Substitutions in a minibinder against 2-isopropylmalate synthase

The target was 2-isopropylmalate synthase from Bacillota, possibly a single domain of it, with this sequence: MEITNYIYANYKHVTLDELSEKFFLSKPYLSKYIKEKSGMTFGDILKNVRMKKACTMLREGNATVESIAETVGYQNVEHFNRIFKKMYQVTPVQFRNQK

The starting minibinder had this sequence: SEVEFLLLAYKALDGGFSGGEFTRKLAKRLKEKSEKASEIFERLIKAKSEEEDIEILKEVAKDEELAKEFKEAFSEVFKEQ

Co-folded model of the target and the binder:
């Protein structure tokens, strides 16, 4: 499906407004459709895709946590840190140092 | 298609966390839903390519009850995060 590929390719900035314009579907319809087909809301999918990319960058490179947060779509590193810790039970720095 | 959205959710929950925490939680939830869902998930975690993932998820998508069970498990695992 082009919608899923688009989300993956544009996860840093993609919004329901953008999907609505690109695929000619209303935002309420898209929200319901994504939840129905995946079991997850658009916002939850996006959050998890961004955090998955962050985990990869933490493990595979030397970029700072602040740079990683910005790269995956978070303007505020403190917000990124709170979400990351809530999801993974450790800070980004702790995650980088685990095996 | 439903297959593509199932793949999107599955890959989103695979956060790269050491020890396979999301995989373990998904396995537990699917086992609670049905033995068939658990068996299919075991095949999914053993798959070594996205192409294999897609083929297995096609089996899930063809079975309305399996698809429902997988979607519920995805939602439940996310809520636990």
């Amino acid at each position: 499906m082009e919608i899923t590929n688009y989300i993956y390719a544009n996860y840093k900035h993609v919004t329901l407004d953008e999907l609505s314009e690109k695929f000619f579907l209303s935002k309420p319809y898209l929200s319901k459709y994504i939840k129905e087909k995946s079991g997850m809301t658009f916002g939850d999918i996006l959050k998890n895709v961004r955090m998955k990319k962050a985990c990869t960058m933490l493990r595979e490179g030397n970029a700072t946590v602040e740079s990683i947060a910005e790269t995956v779509g978070y303007q505020n590193v403190e917000h990124f840190n709170r979400i990351f810790k809530k999801m993974y039970q450790v800070t980004p720095v702790q995650f980088r140092n685990q095996k | 298609s439903e297959v593509e959205f199932l793949l999107l959710a599955y890959k989103a929950l695979d956060g790269g966390f050491s020890g396979g925490e999301f995989t373990r939680k998904l396995a537990k939830r699917l086992k609670e839903k049905s033995e068939k869902a658990s068996e299919i998930f075991e095949r999914l975690i053993k798959a070594k390519s996205e192409e294999e993932d897609i083929e297995i998820l096609k089996e899930v998508a063809k079975d309305e009850e399996l698809a429902k069970e997988f979607k519920e498990a995805f939602s439940e695992v996310f809520k636990e995060q």

All structures and binding effects described here were computed, and none was measured.

The first mutant modified the binder through K71F and F78D, and its predicted affinity fell sharply. Both positions lay in helix 5, where Lys71 had hydrogen-bonded to the backbone of target Glu36 and Phe78 had rested against target Asp44, Lys47 and Asn48. The mutant could not be placed reliably on the target. A phenylalanine side chain cannot donate that hydrogen bond, and an aspartate might repel Asp44, so either substitution could have contributed. The starting design remained the parent, the best design so far and the basis for the next mutant.

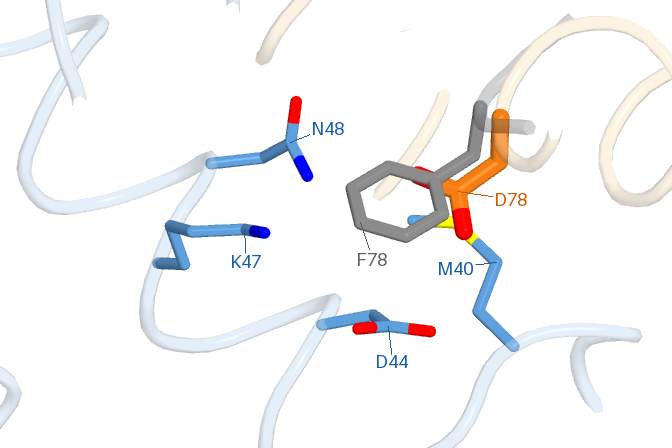
F78D laid onto the parent's pose near target Met40, Asp44, Lys47 and Asn48, with the old side chain gray, the new one orange and target residues blue. Dashes in these pictures mark polar contacts in a single prediction; the text follows the consensus of the predictions, so the two can differ.

F74Y likely made the binder neither tighter nor looser than the parent, by prediction. Both rings at this helix 5 position leaned on target Met40, suggesting that the added hydroxyl was tolerated but had nothing to contribute. Phe74 was retained.

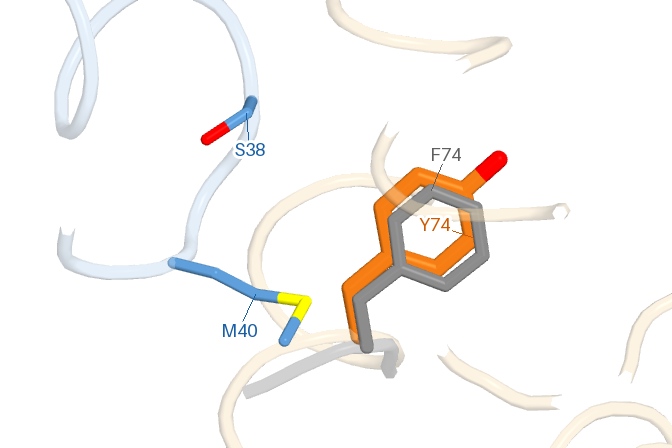
F74Y beside target Ser38 and Met40.

Binding was evaluated for A12W with S18Q, which together hurt it severely in the model. Ala12 in helix 1 had only grazed target Ile45, Asn48 and Val49, while the binder's loop residue Ser18 had no stable contact. No dependable complex emerged. Tryptophan may have been too large for the space around Ala12, though it was never tested alone, and neither substitution was kept.

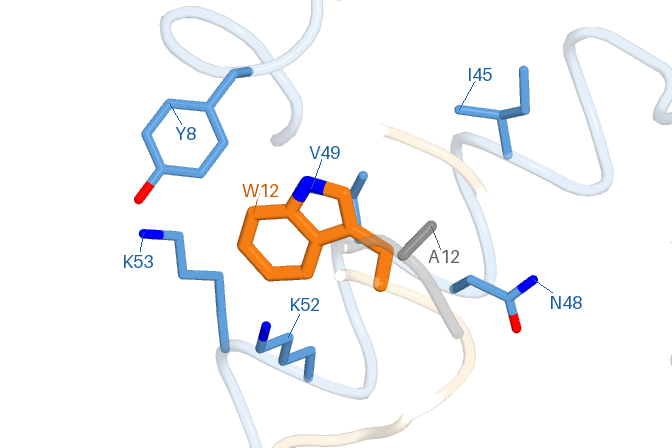
A12W among target residues including Ile45, Asn48 and Val49.

The F22I mutant brought no predicted gain or loss and was set aside. Phe22 in helix 2 had lain against target Tyr88, whereas isoleucine found no lasting partner, and binder Ala9 also lost touch with target Ser38. These contacts apparently mattered little in this parent.

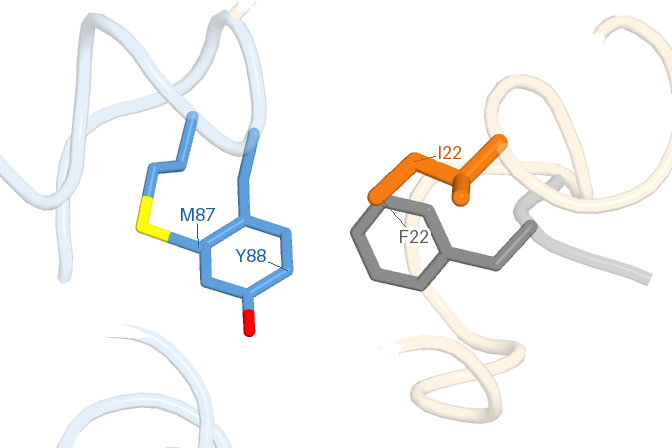
F22I near target Met87 and Tyr88.

Introduced into the parent, S18M produced no net change in computed binding. Unlike serine, methionine reached from the binder's loop to target Tyr88 and Phe95. Methionine generally suits aromatic neighbors, but the cost of ordering its flexible side chain may have cancelled the benefit. Ser18 stayed.

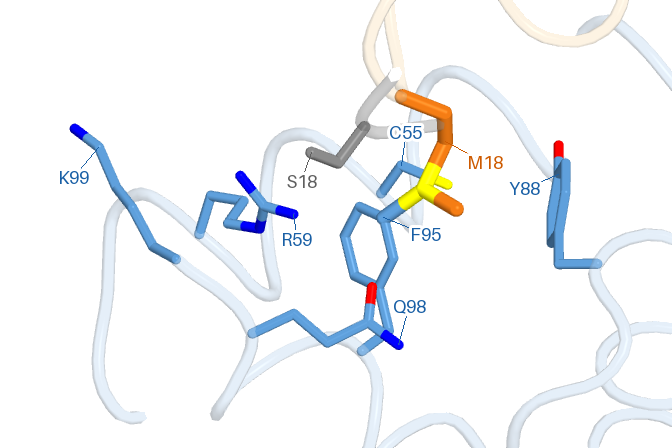
S18M with nearby target residues, including Tyr88 and Phe95.

Judged against the parent, the S1I mutant's predicted hold on the target was looser. Ser1, at the binder's amino terminus, had only brushed target Met1, and the mutant's placement was uncertain. So faint a contact did not explain the loss, and the parent was unchanged.

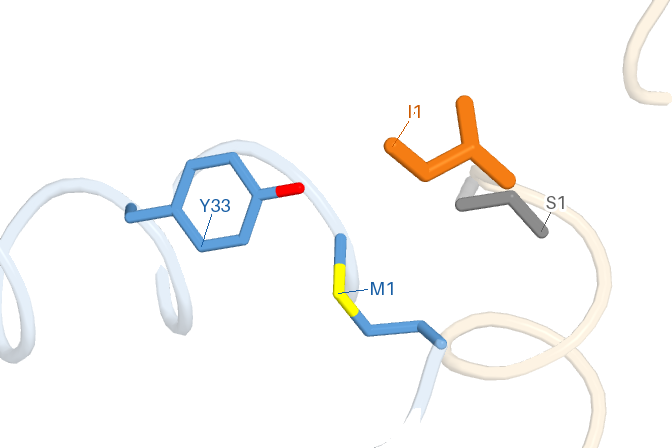
S1I near target Met1 and Tyr33.

When the binder was modified through K71M, its modelled affinity dropped steeply. Lys71 had run along target Glu36, Lys37, Ser38 and Gly39, bonding to the backbone of Glu36, and the mutant had no well-defined binding position. This stretch ended a target helix, where exposed carbonyl oxygens generally welcome a positively charged donor. Methionine offers similar length without the amino group, so rejecting it pointed to that group as the likely source of lysine's value.

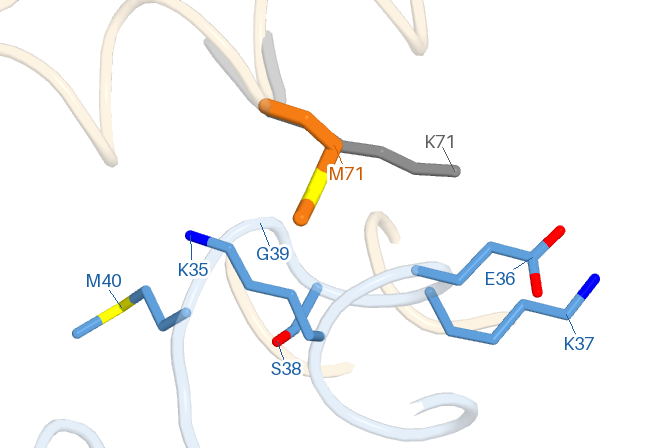
K71M laid onto the parent's pose, beside the target stretch from Lys35 to Met40.

D14V likely made a tighter binder than the parent, according to the prediction. At the end of helix 1, aspartate and valine alike made only glancing contact with target Lys52, so the contacts did not account for the gain. An effect on the binder's own conformation was one possibility. This mutant became the parent.

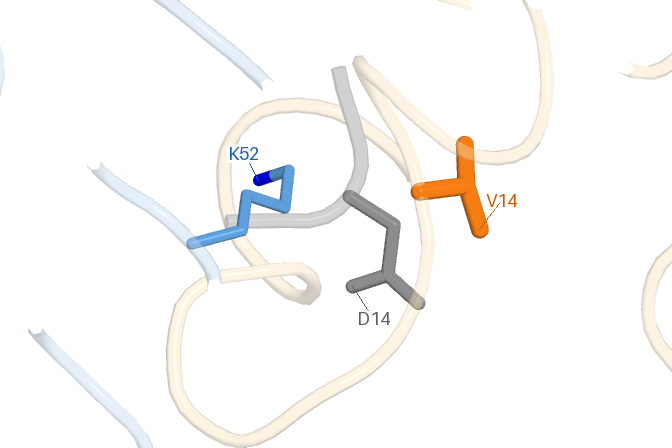
D14V near target Lys52.

Binding was next computed for F5Q with S75L, a pair that weakened it greatly. Phe5 in helix 1 had nestled among target Ile3, Thr4, Tyr33, Ile34, Lys37 and Ser38, while Ser75 in helix 5 had skimmed target Lys35 and Gly39. The mutant gave no trustworthy complex and was discarded. Polar glutamine was probably a poor replacement for a ring in that partly nonpolar pocket, although S75L may have shared the blame.

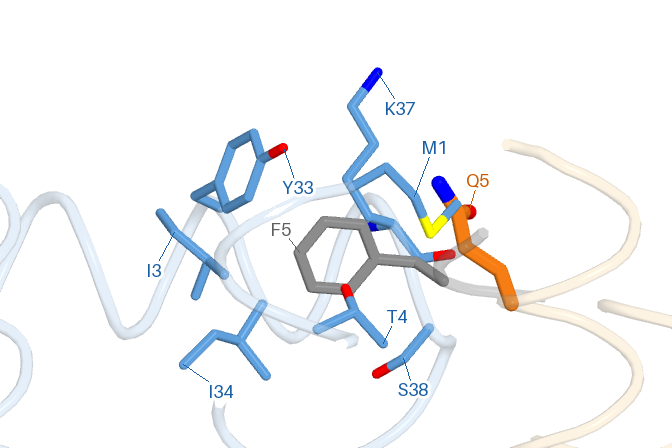
F5Q among target residues including Ile3, Tyr33, Ile34 and Lys37.

The A9D mutant was predicted to bind worse and was dropped. Aspartate in helix 1 kept alanine's contacts with target Ser38 and Met40 and added a hydrogen bond to Ser38. Binder Ala12, Phe22 and Gln81 also gained contacts with target Asn48, Tyr88 and Met87, respectively, but binder Leu13 and Phe74 both lost Met40. A charge beside this hydrophobic cluster seemingly cost more than a new hydrogen bond repaid.

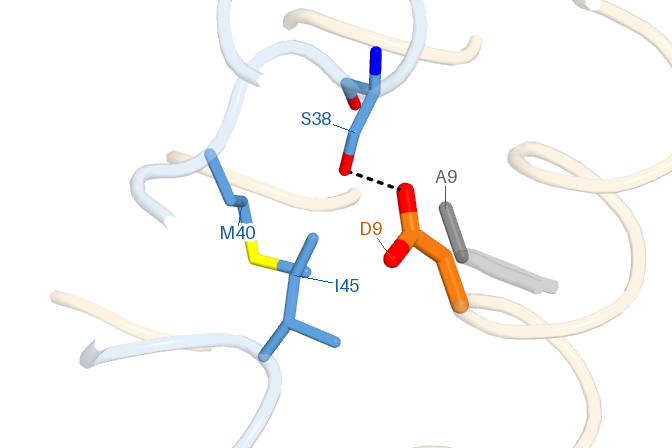
A9D beside target Ser38, Met40 and Ile45.

Placed in the parent, F78A produced a large gain in predicted binding. The helix 5 phenylalanine had touched target Met40, Asp44, Lys47 and Asn48, of which alanine kept only Met40 and Asp44. Meanwhile, binder Phe22 and Gln81 picked up target Tyr88 and Met87, respectively. The bulky ring may have kept the binder from settling, a reminder that a residue with many neighbors is not necessarily helpful. The new parent carried D14V and F78A.

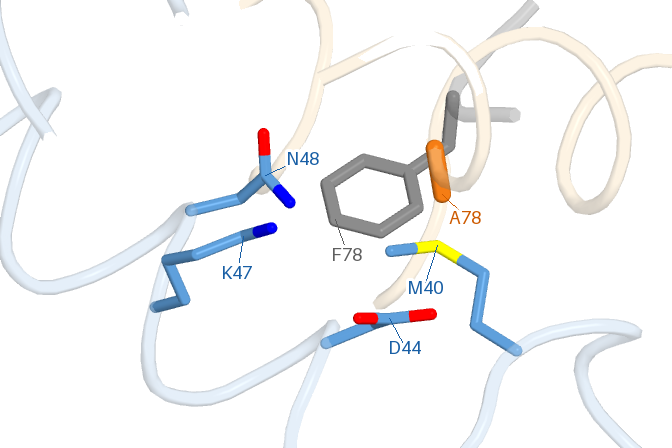
F78A facing target Met40, Asp44, Lys47 and Asn48.

Compared with this parent, the E4D mutant's modelled grip was neither firmer nor looser. Both acidic side chains in helix 1 met target Thr4, so the shorter one apparently reached far enough. Glu4 was retained.

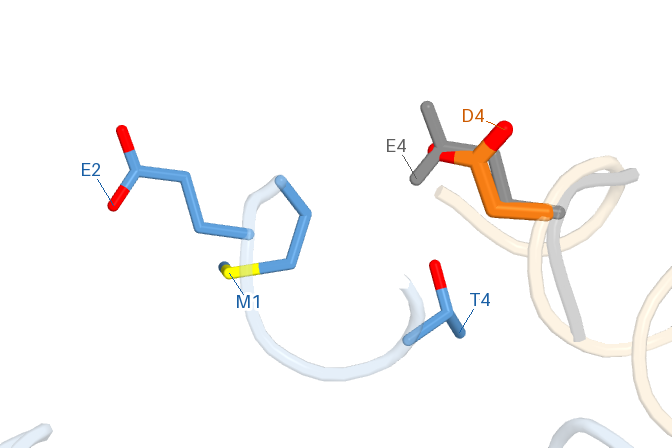
E4D near target Met1, Glu2 and Thr4.

With E32P modifying the binder, its computed affinity declined. Neither residue at this helix 2 position engaged the target consistently, yet binder Phe17 lost its contact with target Arg59. Proline lacks the backbone amide hydrogen that a helix needs, so a distortion may have spread to the loop carrying Phe17. The substitution was not kept.

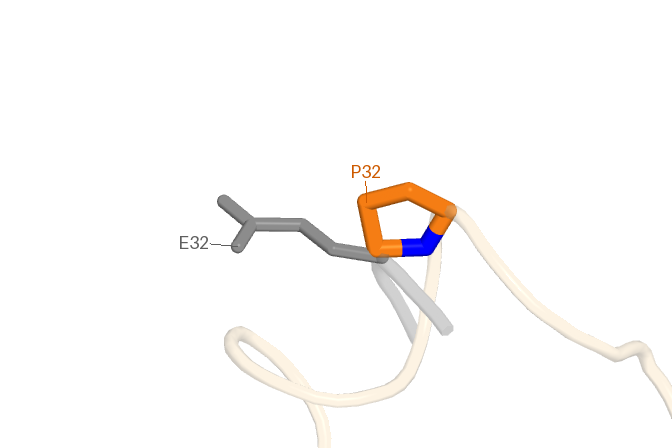
E32P with the old binder laid onto the new pose, and no target residue close enough to draw.

F74G was expected to make a far looser binder than the parent. It removed the ring that had covered target Met40, and the model could no longer position the binder with confidence. Since tyrosine had been tolerated here, the position probably needed a large nonpolar surface, although glycine could also have destabilized helix 5. Phe74 again stayed.

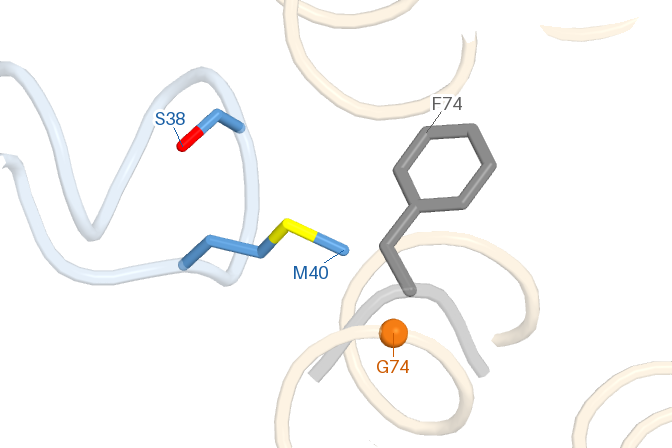
F74G beside target Ser38 and Met40.

Binding was assessed for K11Y with F17Q, which together were predicted to hurt it badly. Lys11 in helix 1 had lain against target Tyr8, but tyrosine made no persistent contact. The binder's loop residue Phe17 had met target Thr56, Arg59 and Phe95, whereas glutamine scarcely reached Arg59. Packing was lost at both sites, so neither substitution could be singled out, and both were discarded.

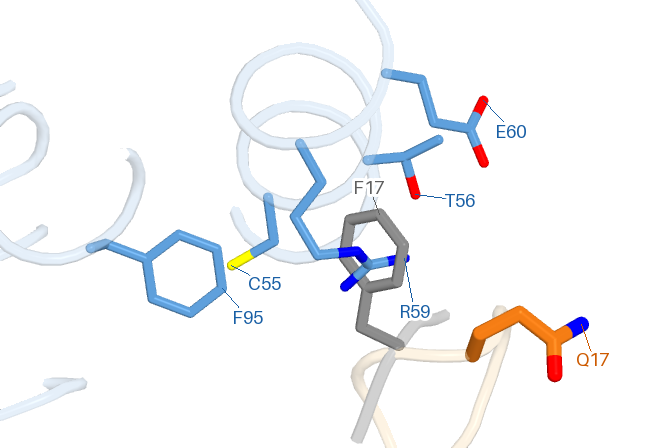
F17Q near target residues including Thr56, Arg59 and Phe95.

The mutant combining F5S and F17V bound far worse in the model and was rejected. Ser5 still touched target Lys37 and Ser38 but gave up Ile3, Thr4, Tyr33 and Ile34. Val17 kept target Phe95 and exchanged Thr56 and Arg59 for Cys55, while binder Ser18 also reached Phe95. Emptying the pocket around position 5 was a plausible cause, though the smaller loop residue may have added to the loss.

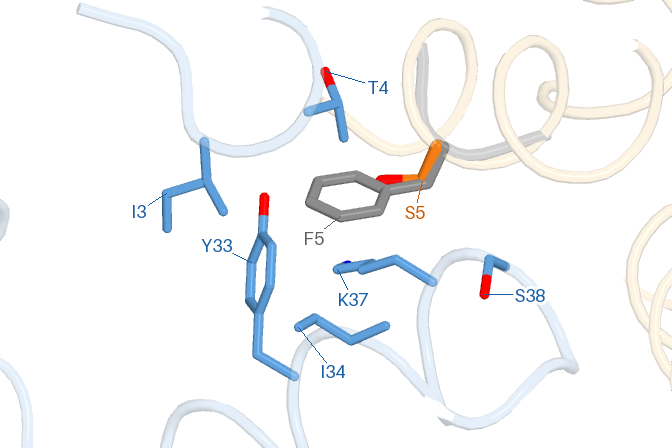
F5S among target Ile3, Thr4, Tyr33, Ile34, Lys37 and Ser38.

Introduced together into the parent, E21D and F22I produced a gain in predicted binding. In helix 2, neither acid at position 21 held a contact with the target, and Ile22 kept target Met87 while losing phenylalanine's contacts with Lys52 and Tyr88. The contacts offered no clear reason for the gain. F22I alone had been neutral, but in an earlier parent, so the credit could not be assigned to E21D. Both were carried forward.

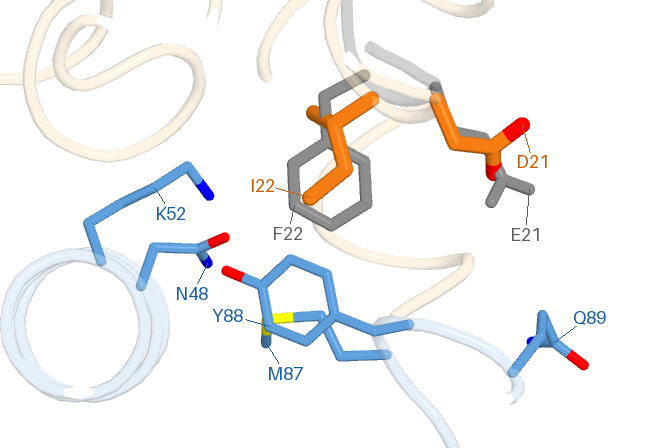
F22I and E21D near target residues including Lys52, Met87 and Tyr88.

Set against that parent, the mutant with F5R and K71N had a much looser predicted hold, and its position on the target was unresolved. Arginine would bring a charge into the pocket that Phe5 had filled between target Ile3, Tyr33 and Ile34. Asparagine is neutral and perhaps too short to reproduce the bond from Lys71 to the backbone of target Glu36. Either could have been responsible, and the parent stood.

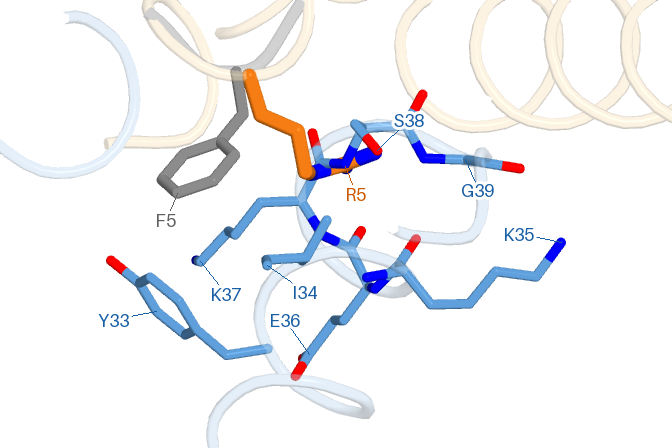
F5R laid onto the parent's pose, beside the target stretch from Tyr33 to Gly39.

The best design overall carried D14V, E21D, F22I and F78A, had a confidently modelled interface, and was predicted to bind far better than the start. Its sequence was: SEVEFLLLAYKALVGGFSGGDITRKLAKRLKEKSEKASEIFERLIKAKSEEEDIEILKEVAKDEELAKEFKEAFSEVAKEQ

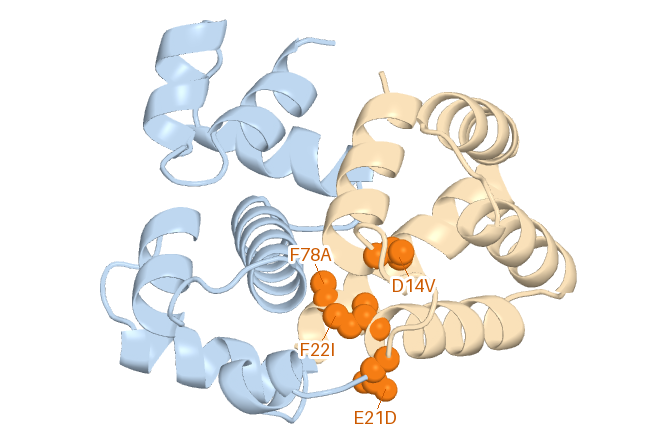
The final complex, with the target pale blue, the binder pale orange and the side chains that differ from the start as orange spheres.

The predictions favored a binder that engaged this target mainly through helices 1 and 5. In helix 1, Phe5 filled the pocket around target Ile3, Tyr33 and Ile34, with Leu8 nearby against target Ile7, Tyr8 and Ile45. Binder Ala9, Leu13, Phe74 and Ala78 gathered around target Met40, where the preferred side chains were aromatic at position 74 and small and uncharged at 9 and 78. Position 71 favored lysine, a long, positively charged donor to the backbone of target Glu36. From the loop, Phe17 reached target Lys52, Cys55 and Arg59. Keeping phenylalanine at 5 and 17 looked safest, although both were replaced only alongside other substitutions.

The predictions disfavored aspartate at position 9, a bulky ring at 78, glycine at 74, methionine at 71, isoleucine at the amino terminus and proline at 32. Every mutant with a polar or charged residue at 5 also fared poorly, as did the one with tryptophan at 12. Extra contact with target Tyr88 brought no consistent reward, while Val14 and the pairing of Asp21 with Ile22 were favored for reasons that the contacts did not reveal.